Designing a minibinder against an Lrp family regulator

A protein surface that mixes charged groups with exposed hydrocarbon poses a chemical problem: a partner must cover the greasy parts while compensating the polar groups it pulls away from water. The site considered here is such a surface, on an Lrp family transcriptional regulator from Thermoprotei. Every structure and every verdict on binding below is computed rather than measured.

The target sequence is MTYFLDDIDKKILKILQEDARTPFSKIAKMLNLSESTIHIRIKRLRENGIIKGFYVDVDPEKIGYNVVAFVLIKADPKKYEQILKKIYEFKEVYEIFDVTGEYYALLKVRVKSREELATILDKIGNMDGVTSTYTMFVLRTIKEMKTIDFT

The starting binder, a 71-residue minibinder, is SKAMEEAYEKTLKTALEQGEINLAGYLMDYYLLNKEGLLKDAQQIRNIMQAQFPDYAELLQKMFDVFDREQ

The predicted pose of the binder on its target:
């Protein structure tokens, strides 16, 4: 089913992306609608999967998780799915993407030290079926956008 | 009621076929608020639709007549 966002939905999402704790009564006043209408709209946005959930945004670097790397993986195609299943369980691996091109997967790894990075890179590189890896250490994050601009 | 649901679905289908996404959103609000018995809130949505979508006045009135009869 194709989901359509109308102008009211977009305004609600904009407000919630700025502060998800914004009370429904405040959103209703801002949009000149009843609180019941806002409630029904947000319920619909959640049920349709447009709002995936509500979370706190923690700055990992301020709590010591400041070592970041991207890892490209080549693997034996026959073993690739089992490799992904194992990597999925690694707490140090934050994102896993199937990618096109010469490499099969792109991982984002975040850890607290260079020693932890070396450990997880060795663990990945020694997995049965992994034929090569290419690691890109992140020196700094310039932009990491978490919101959608609805304007 | 079944009559209300059928009128709503027909009206919503027409709005979507015409590309009237904002009208479709209000139609869903109107139906759900009526279904929950929140008639004052549903009346607000009805007023908005009447003010903002005058080109659809006849279509909307047919649906409103069904809802008014079933209430």
């Amino acid at each position: 089913m194709t989901y359509f966002l109308d102008d009211i939905d977009k305004k609600i999402l904009k407000i919630l992306q700025e502060d998800a704790r914004t009370p429904f009564s405040k959103i209703a006043k801002m949009l000149n609608l009843s609180e019941s209408t806002i409630h029904i709209r947000i319920k619909r946005l959640r049920e349709n999967g447009i709002i995936k959930g509500f979370y706190v945004d923690v700055d990992p670097e301020k709590i010591g998780y400041n070592v970041v790397a991207f890892v490209l993986i080549k693997a034996d195609p026959k073993k690739y799915e089992q490799i992904l299943k194992k990597i999925y369980e690694f707490k140090e691996v934050y994102e896993i993407f199937d990618v096109t091109g010469e490499y099969y997967a792109l991982l984002k790894v975040r850890v607290k030290s260079r020693e932890e990075l070396a450990t997880i890179l060795d663990k990945i590189g020694n997995m049965d079926g992994v034929t090569s890896t290419y690691t890109m250490f992140v020196l700094r994050t310039i932009k990491e956008m978490k919101t959608i601009d609805f304007t | 009621s079944k009559a209300m649901e059928e009128a709503y679905e027909k009206t919503l289908k027409t709005a979507l076929e015409q590309g009237e996404i904002n009208l479709a959103g209000y139609l869903m609000d109107y139906y759900l608020l009526n279904k929950e018995g929140l008639l004052k809130d549903a009346q607000q949505i009805r007023n908005i639709m009447q003010a903002q979508f005058p080109d659809y006045a006849e279509l909307l009135q047919k649906m409103f007549d069904v809802f008014d009869r079933e209430q």

The target's helices present Asp7, Ile8, Ser36, Thr37, Ile40, Arg41 and Arg44, while its loops contribute Phe4, Leu5, Asp6, Asn32, Leu33 and Ser34. The binder meets them with its second and third helices. Each variant is made from the best design so far, initially the starting binder, and is compared with it.

We begin with Ile45Tyr, in the binder's third helix, where isoleucine only grazes the target's Leu33 and Thr37. Under this variant, interaction with the target is predicted to be strongly disfavoured. No reliable bound arrangement emerges, perhaps because the larger ring fits poorly here.

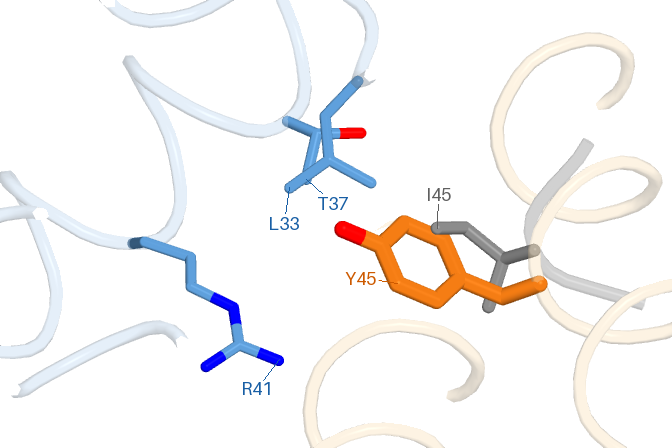
Ile45Tyr beside target Leu33, Thr37 and Arg41, with the old side chain gray, the new one orange and target residues blue. These views use one predicted model apiece and draw its polar contacts as dashes; the discussion ignores those that don't recur across predictions.

Asp41Asn changes a third-helix residue that rests on the target's Ser34 and hydrogen-bonds to its Ser36. Against the best design so far, the computed result is far worse, and the binder's placement becomes uncertain. Asparagine has nearly the same shape but no charge, suggesting that the serine prefers a carboxylate as its partner.

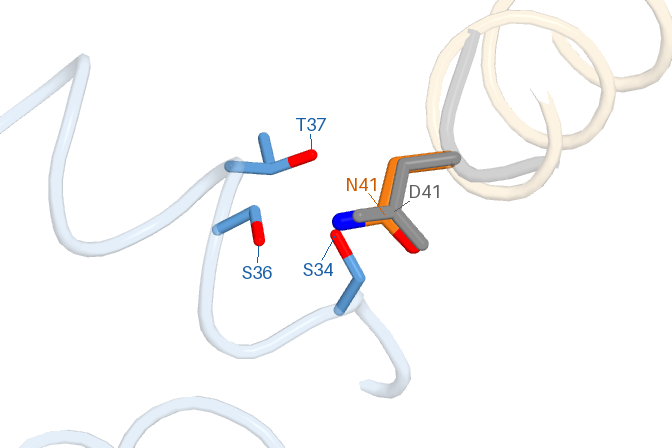
Asp41Asn overlaid on the earlier pose, with target Ser34, Ser36 and Thr37.

Asn22Phe lies in the second helix, where asparagine packs against the target's Asp7 and hydrogen-bonds to both its side chain and its backbone. The variant is predicted to associate much less readily, with no convincing docking. A phenyl ring cannot make those bonds and would probably leave the aspartate covered but unpaired.

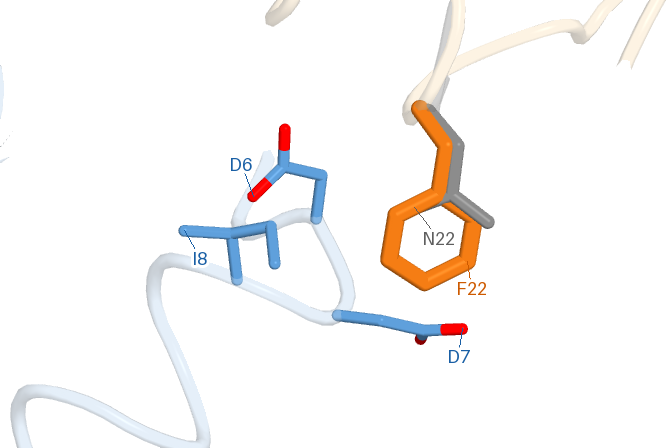
Asn22Phe overlaid on the earlier pose, with target Asp6, Asp7 and Ile8.

Gln44Asn shortens a third-helix side chain that hydrogen-bonds to the target backbone at Asn32 and Ser34. Predicted affinity falls sharply. The asparagine keeps no stable contact, and the binder's Asp41 no longer rests on Ser34. With one methylene fewer, the amide apparently cannot reach the loop.

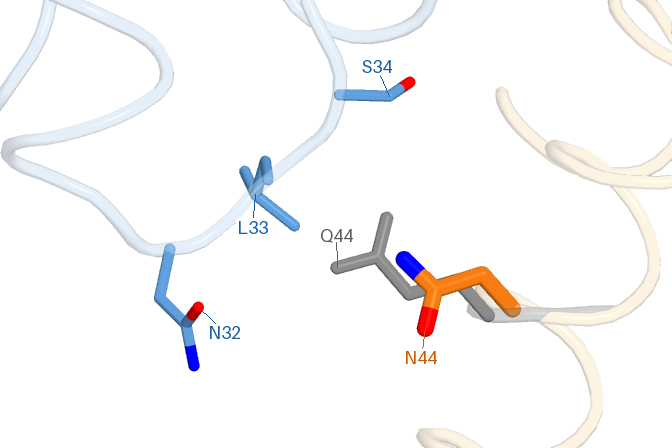
Gln44Asn with target Asn32, Leu33 and Ser34.

Asp29Gln replaces a second-helix aspartate that packs against the target's Arg41 and forms salt bridges with Arg41 and Arg44. This variant is predicted to be a much weaker binder, and it finds no dependable position. A neutral amide can hydrogen-bond, but it presumably does little to offset two positive charges.

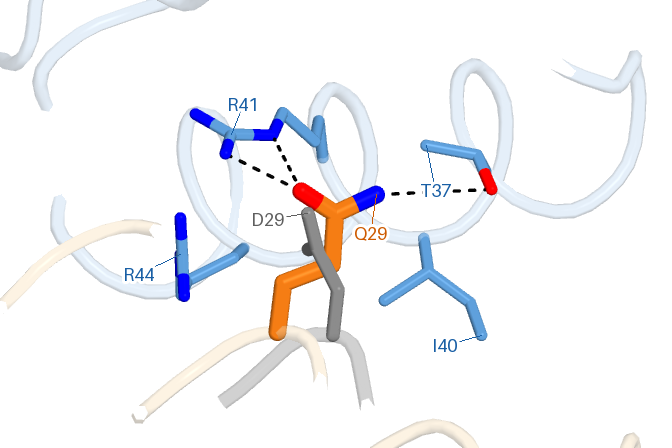
Asp29Gln with target Thr37, Ile40, Arg41 and Arg44.

Tyr8Phe removes a hydroxyl from the binder's first helix, at a residue with no lasting target contact. Under this variant, interaction is predicted to be favoured, and it becomes the best design so far. Phenylalanine makes no lasting contact either, so the interface does not explain the gain. An effect on the binder's own packing is one possibility.

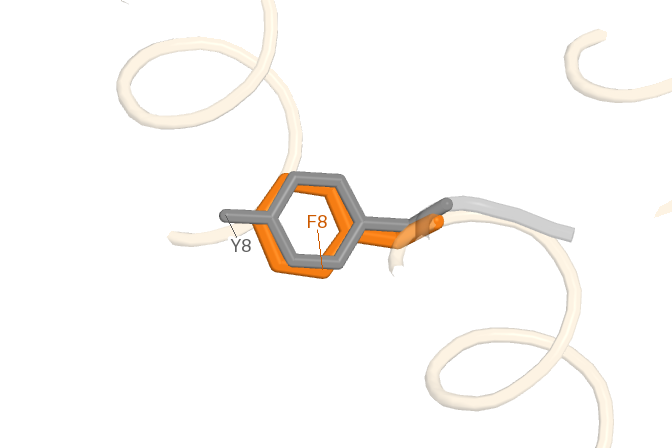
Tyr8Phe, with no target residue near enough to be drawn.

With Phe8 carried forward, we consider Asp29Asn. The aspartate still bridges the target's two arginines and now also touches its Thr37. The computed outcome is far worse than the best design so far, with no well-defined complex. Since size and shape hardly change, the missing negative charge is the likely cause.

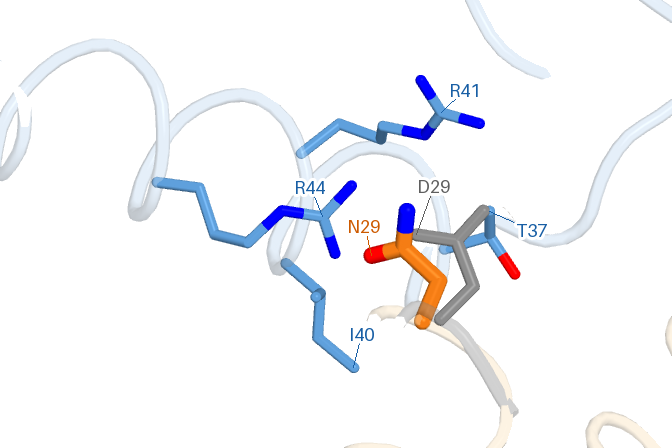
Asp29Asn overlaid on the earlier pose, with target Thr37, Ile40, Arg41 and Arg44.

Asp29Tyr puts an aromatic ring in place of that same partner of Arg41 and Arg44. The variant is expected to associate far less readily, and its placement is unresolved. Tyrosine can stack against arginine, but here that seems no substitute for a compact anion.

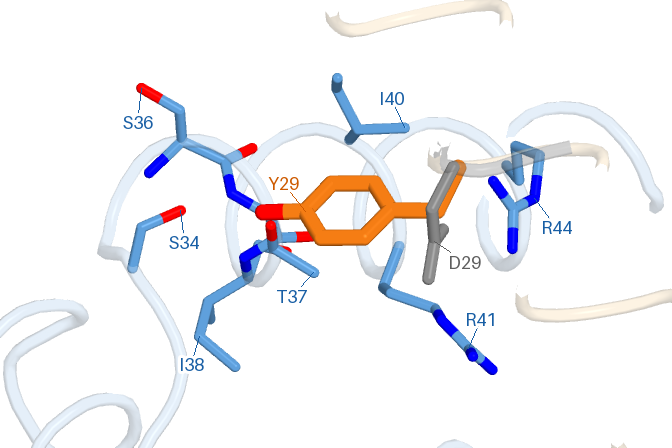
Asp29Tyr overlaid on the earlier pose, with target residues including Thr37, Ile40, Arg41 and Arg44.

Leu33Met alters a second-helix leucine lying against the target's Ser36 and Ile40. Predicted affinity drops steeply. Methionine keeps Ile40 but trades Ser36 for Thr37, and the binder's Glu36 gains a salt bridge to the target's Lys43. Meanwhile the binder's Asp41 stops packing on Ser34, and its Gln44 loses both backbone bonds. The new shape may shift the binder enough to loosen its third helix from the target loop.

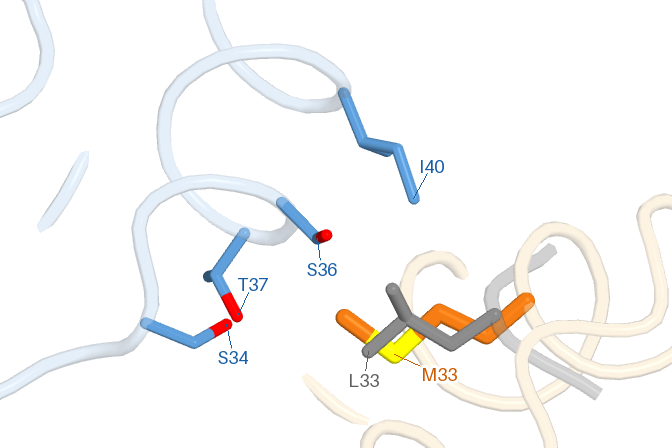
Leu33Met with target Ser34, Ser36, Thr37 and Ile40.

Glu36Ile concerns a second-helix glutamate that has no persistent target contact in the best design so far. The variant is predicted to be a far weaker binder and cannot be docked with confidence. Direct contacts do not explain this, although the glutamate may help through longer-range attraction to the target's basic residues, or by supporting its own helix.

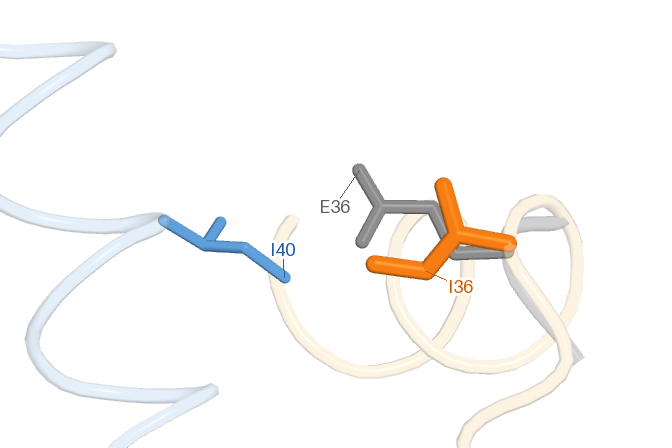
Glu36Ile overlaid on the earlier pose, with target Ile40.

Asp29Arg reverses the charge of the binder residue paired with the target's Arg41 and Arg44. Interaction is predicted to be heavily disfavoured, and no credible bound arrangement appears. Both salt bridges become impossible, and a third arginine would probably repel the other two.

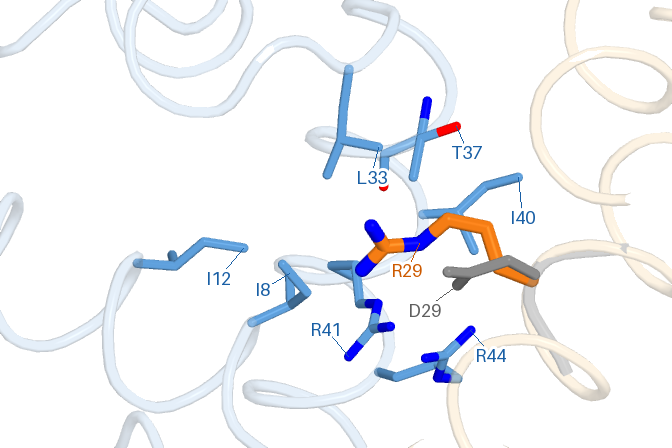
Asp29Arg overlaid on the earlier pose, with target residues including Thr37, Ile40, Arg41 and Arg44.

Leu32Glu introduces an acid in the second helix, where leucine packs against the target's Ile40 and Arg44. Against the best design so far, the computed result is better, and the edit is kept. Glutamate still lies on Ile40 but gives up the packing on Arg44, and no new salt bridge is seen. Plausibly its methylenes cover the isoleucine while its charge suits the positive surroundings.

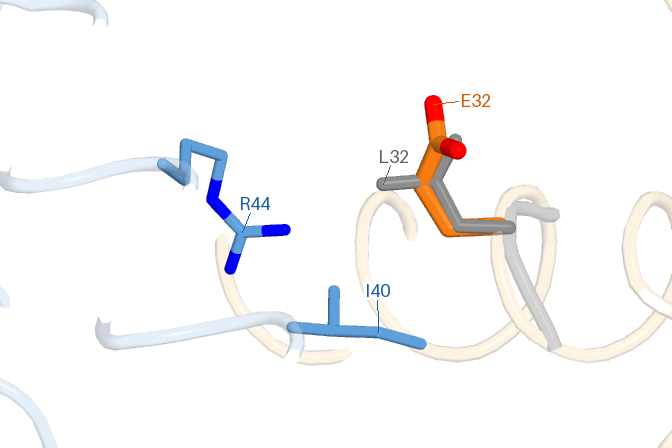
Leu32Glu with target Ile40 and Arg44.

Gln44Asn is now applied to the design carrying Tyr8Phe + Leu32Glu, in which the glutamine still bonds to the backbone of target Asn32 and Ser34. The variant is predicted to associate much less readily. Asparagine again holds no stable contact, while the binder's Leu33 comes off Ser36 and its Asp41 stops packing on Ser34. Glutamine's reach seems to steady its neighbours too.

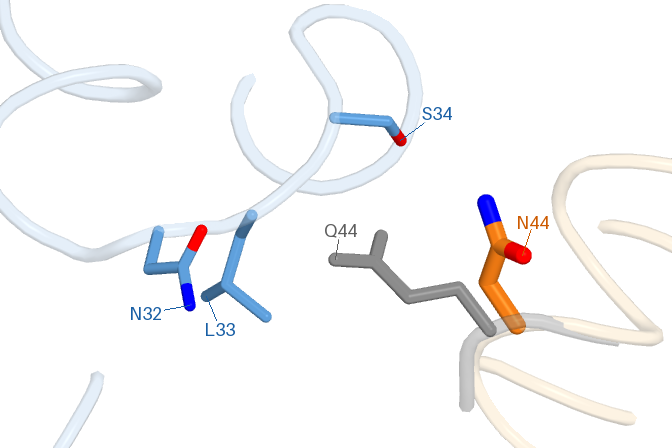
Gln44Asn with target Asn32, Leu33 and Ser34.

Ile45Tyr is made on the same background, where isoleucine only brushes the target's Leu33 and Thr37. Predicted affinity decreases greatly. This time the tyrosine packs against both residues and hydrogen-bonds to Thr37. However, the binder's Leu33 and Asp41 lose their packing on Ser36 and Ser34 respectively, and its Gln44 loses the bond to Asn32. The ring probably acts as a wedge, making contacts of its own at its neighbours' expense.

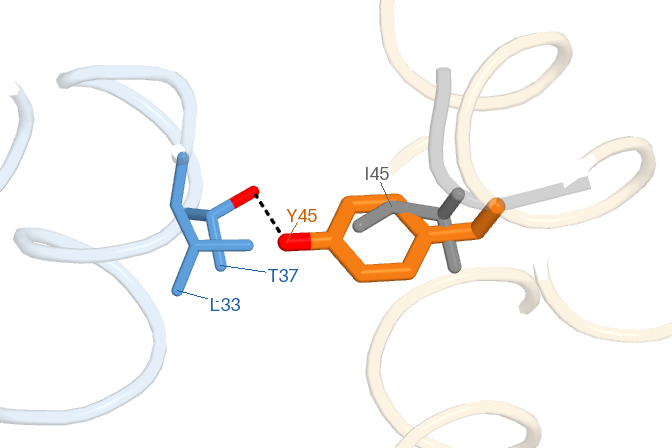
Ile45Tyr with target Leu33 and Thr37.

Tyr26Phe takes the hydroxyl from a second-helix ring that packs against the target's Ile8. This variant is predicted to be a much weaker binder, without a trustworthy placement. Phenylalanine should manage the same packing, and the hydroxyl has no identified bond to the target, so the contacts leave the loss unexplained.

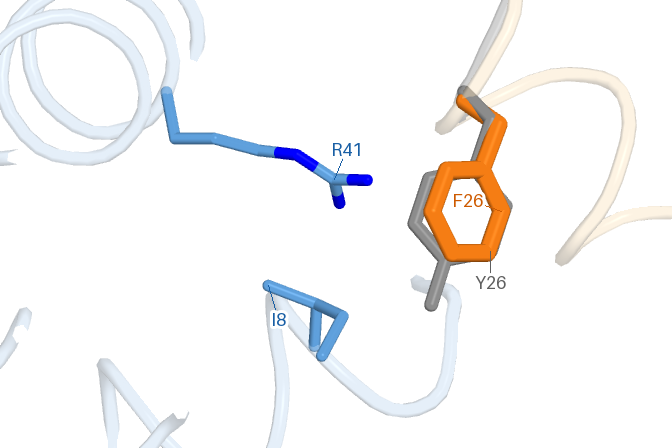
Tyr26Phe overlaid on the earlier pose, with target Ile8 and Arg41.

Leu33Ile moves the branch point of the binder side chain lying on the target's Ser36 and Ile40. Interaction is predicted to be strongly disfavoured. Like methionine, isoleucine keeps Ile40 and swaps Ser36 for Thr37, and here the binder's Tyr26 also leaves the target's Ile8. Both replacements are hydrophobic, so leucine's particular shape appears to be what seats the helix.

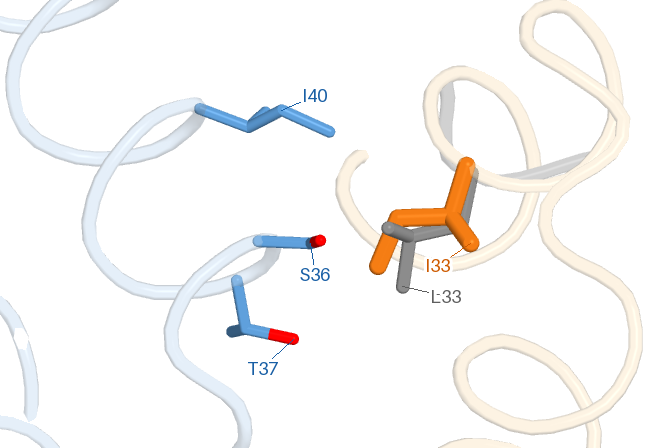
Leu33Ile with target Ser36, Thr37 and Ile40.

Glu32Arg reverses the charge of the binder residue resting on the target's Ile40. The computed outcome is far worse than the best design so far, and the binding mode becomes uncertain. Glutamate outranks both leucine and arginine here, an order consistent with sensing the positive charge of the target's nearby Arg44.

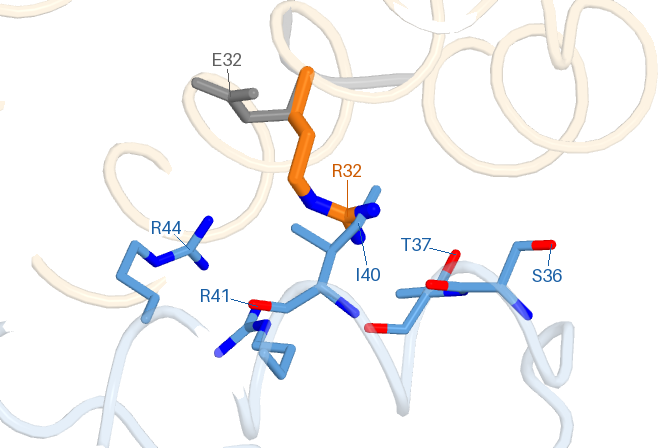
Glu32Arg overlaid on the earlier pose, with target Ser36, Thr37, Ile40, Arg41 and Arg44.

Asp29Gln is tested with Glu32 present, the aspartate still touching the target's Thr37 and bridging its Arg41 and Arg44. The variant is predicted to associate far less readily, again without a reliable docking. The extra acid a helical turn away apparently cannot stand in for the direct salt bridges.

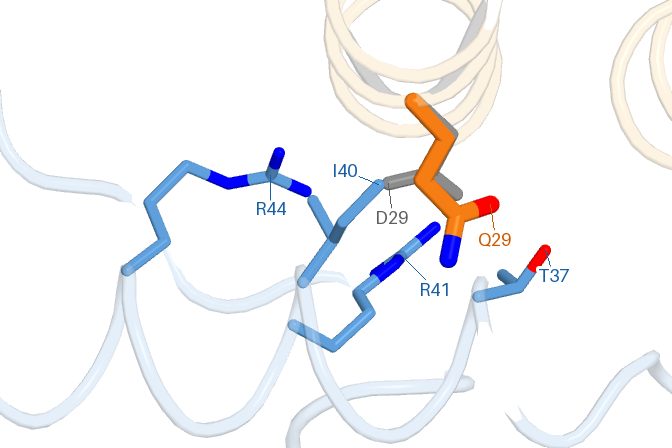
Asp29Gln with target Thr37, Ile40, Arg41 and Arg44.

The best design overall is therefore Tyr8Phe + Leu32Glu, which is predicted to bind far better than the starting binder and has a confidently modelled interface.

Its sequence is SKAMEEAFEKTLKTALEQGEINLAGYLMDYYELNKEGLLKDAQQIRNIMQAQFPDYAELLQKMFDVFDREQ

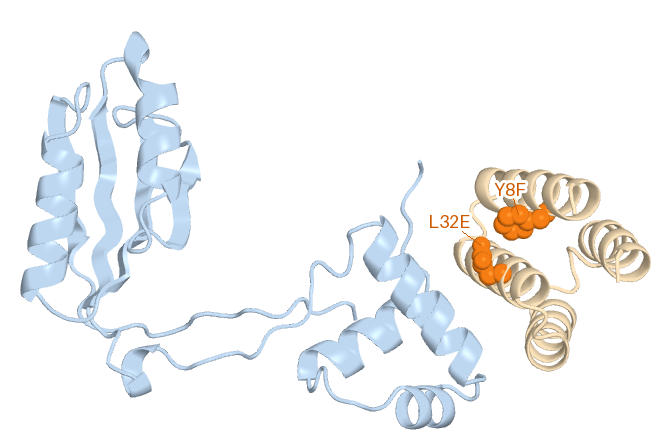
The whole final complex, with the target pale blue, the binder pale orange and the side chains changed by Tyr8Phe + Leu32Glu as orange spheres.

For this target, the predictions favour negative charge facing its arginines. The binder's Asp29 pairs with Arg41 and Arg44, and neutral, aromatic and positive replacements all fare badly. The binder's Glu32 adds a second acid nearby while covering the target's Ile40. They also favour precisely matched polar groups on the binder: the Asn22 amide for the target's Asp7, the Asp41 carboxylate for Ser36, and the full length of Gln44 for the backbone of Asn32 and Ser34.

For packing, the predictions favour leucine at binder position 33 and tyrosine at 26, against the target's Ile40 and Ile8 respectively. The binder's Leu16, Ile21, Ala24 and Met28 gather around the target's Phe4, though no variant tests them. Phe8 and Glu36 are preferred in the binder despite lacking steady target contact. The changes to avoid, on these predictions, are positive charge near the arginines, removal of the binder's acids at this face, a shorter amide at position 44, and a bulky ring at position 22 or 45.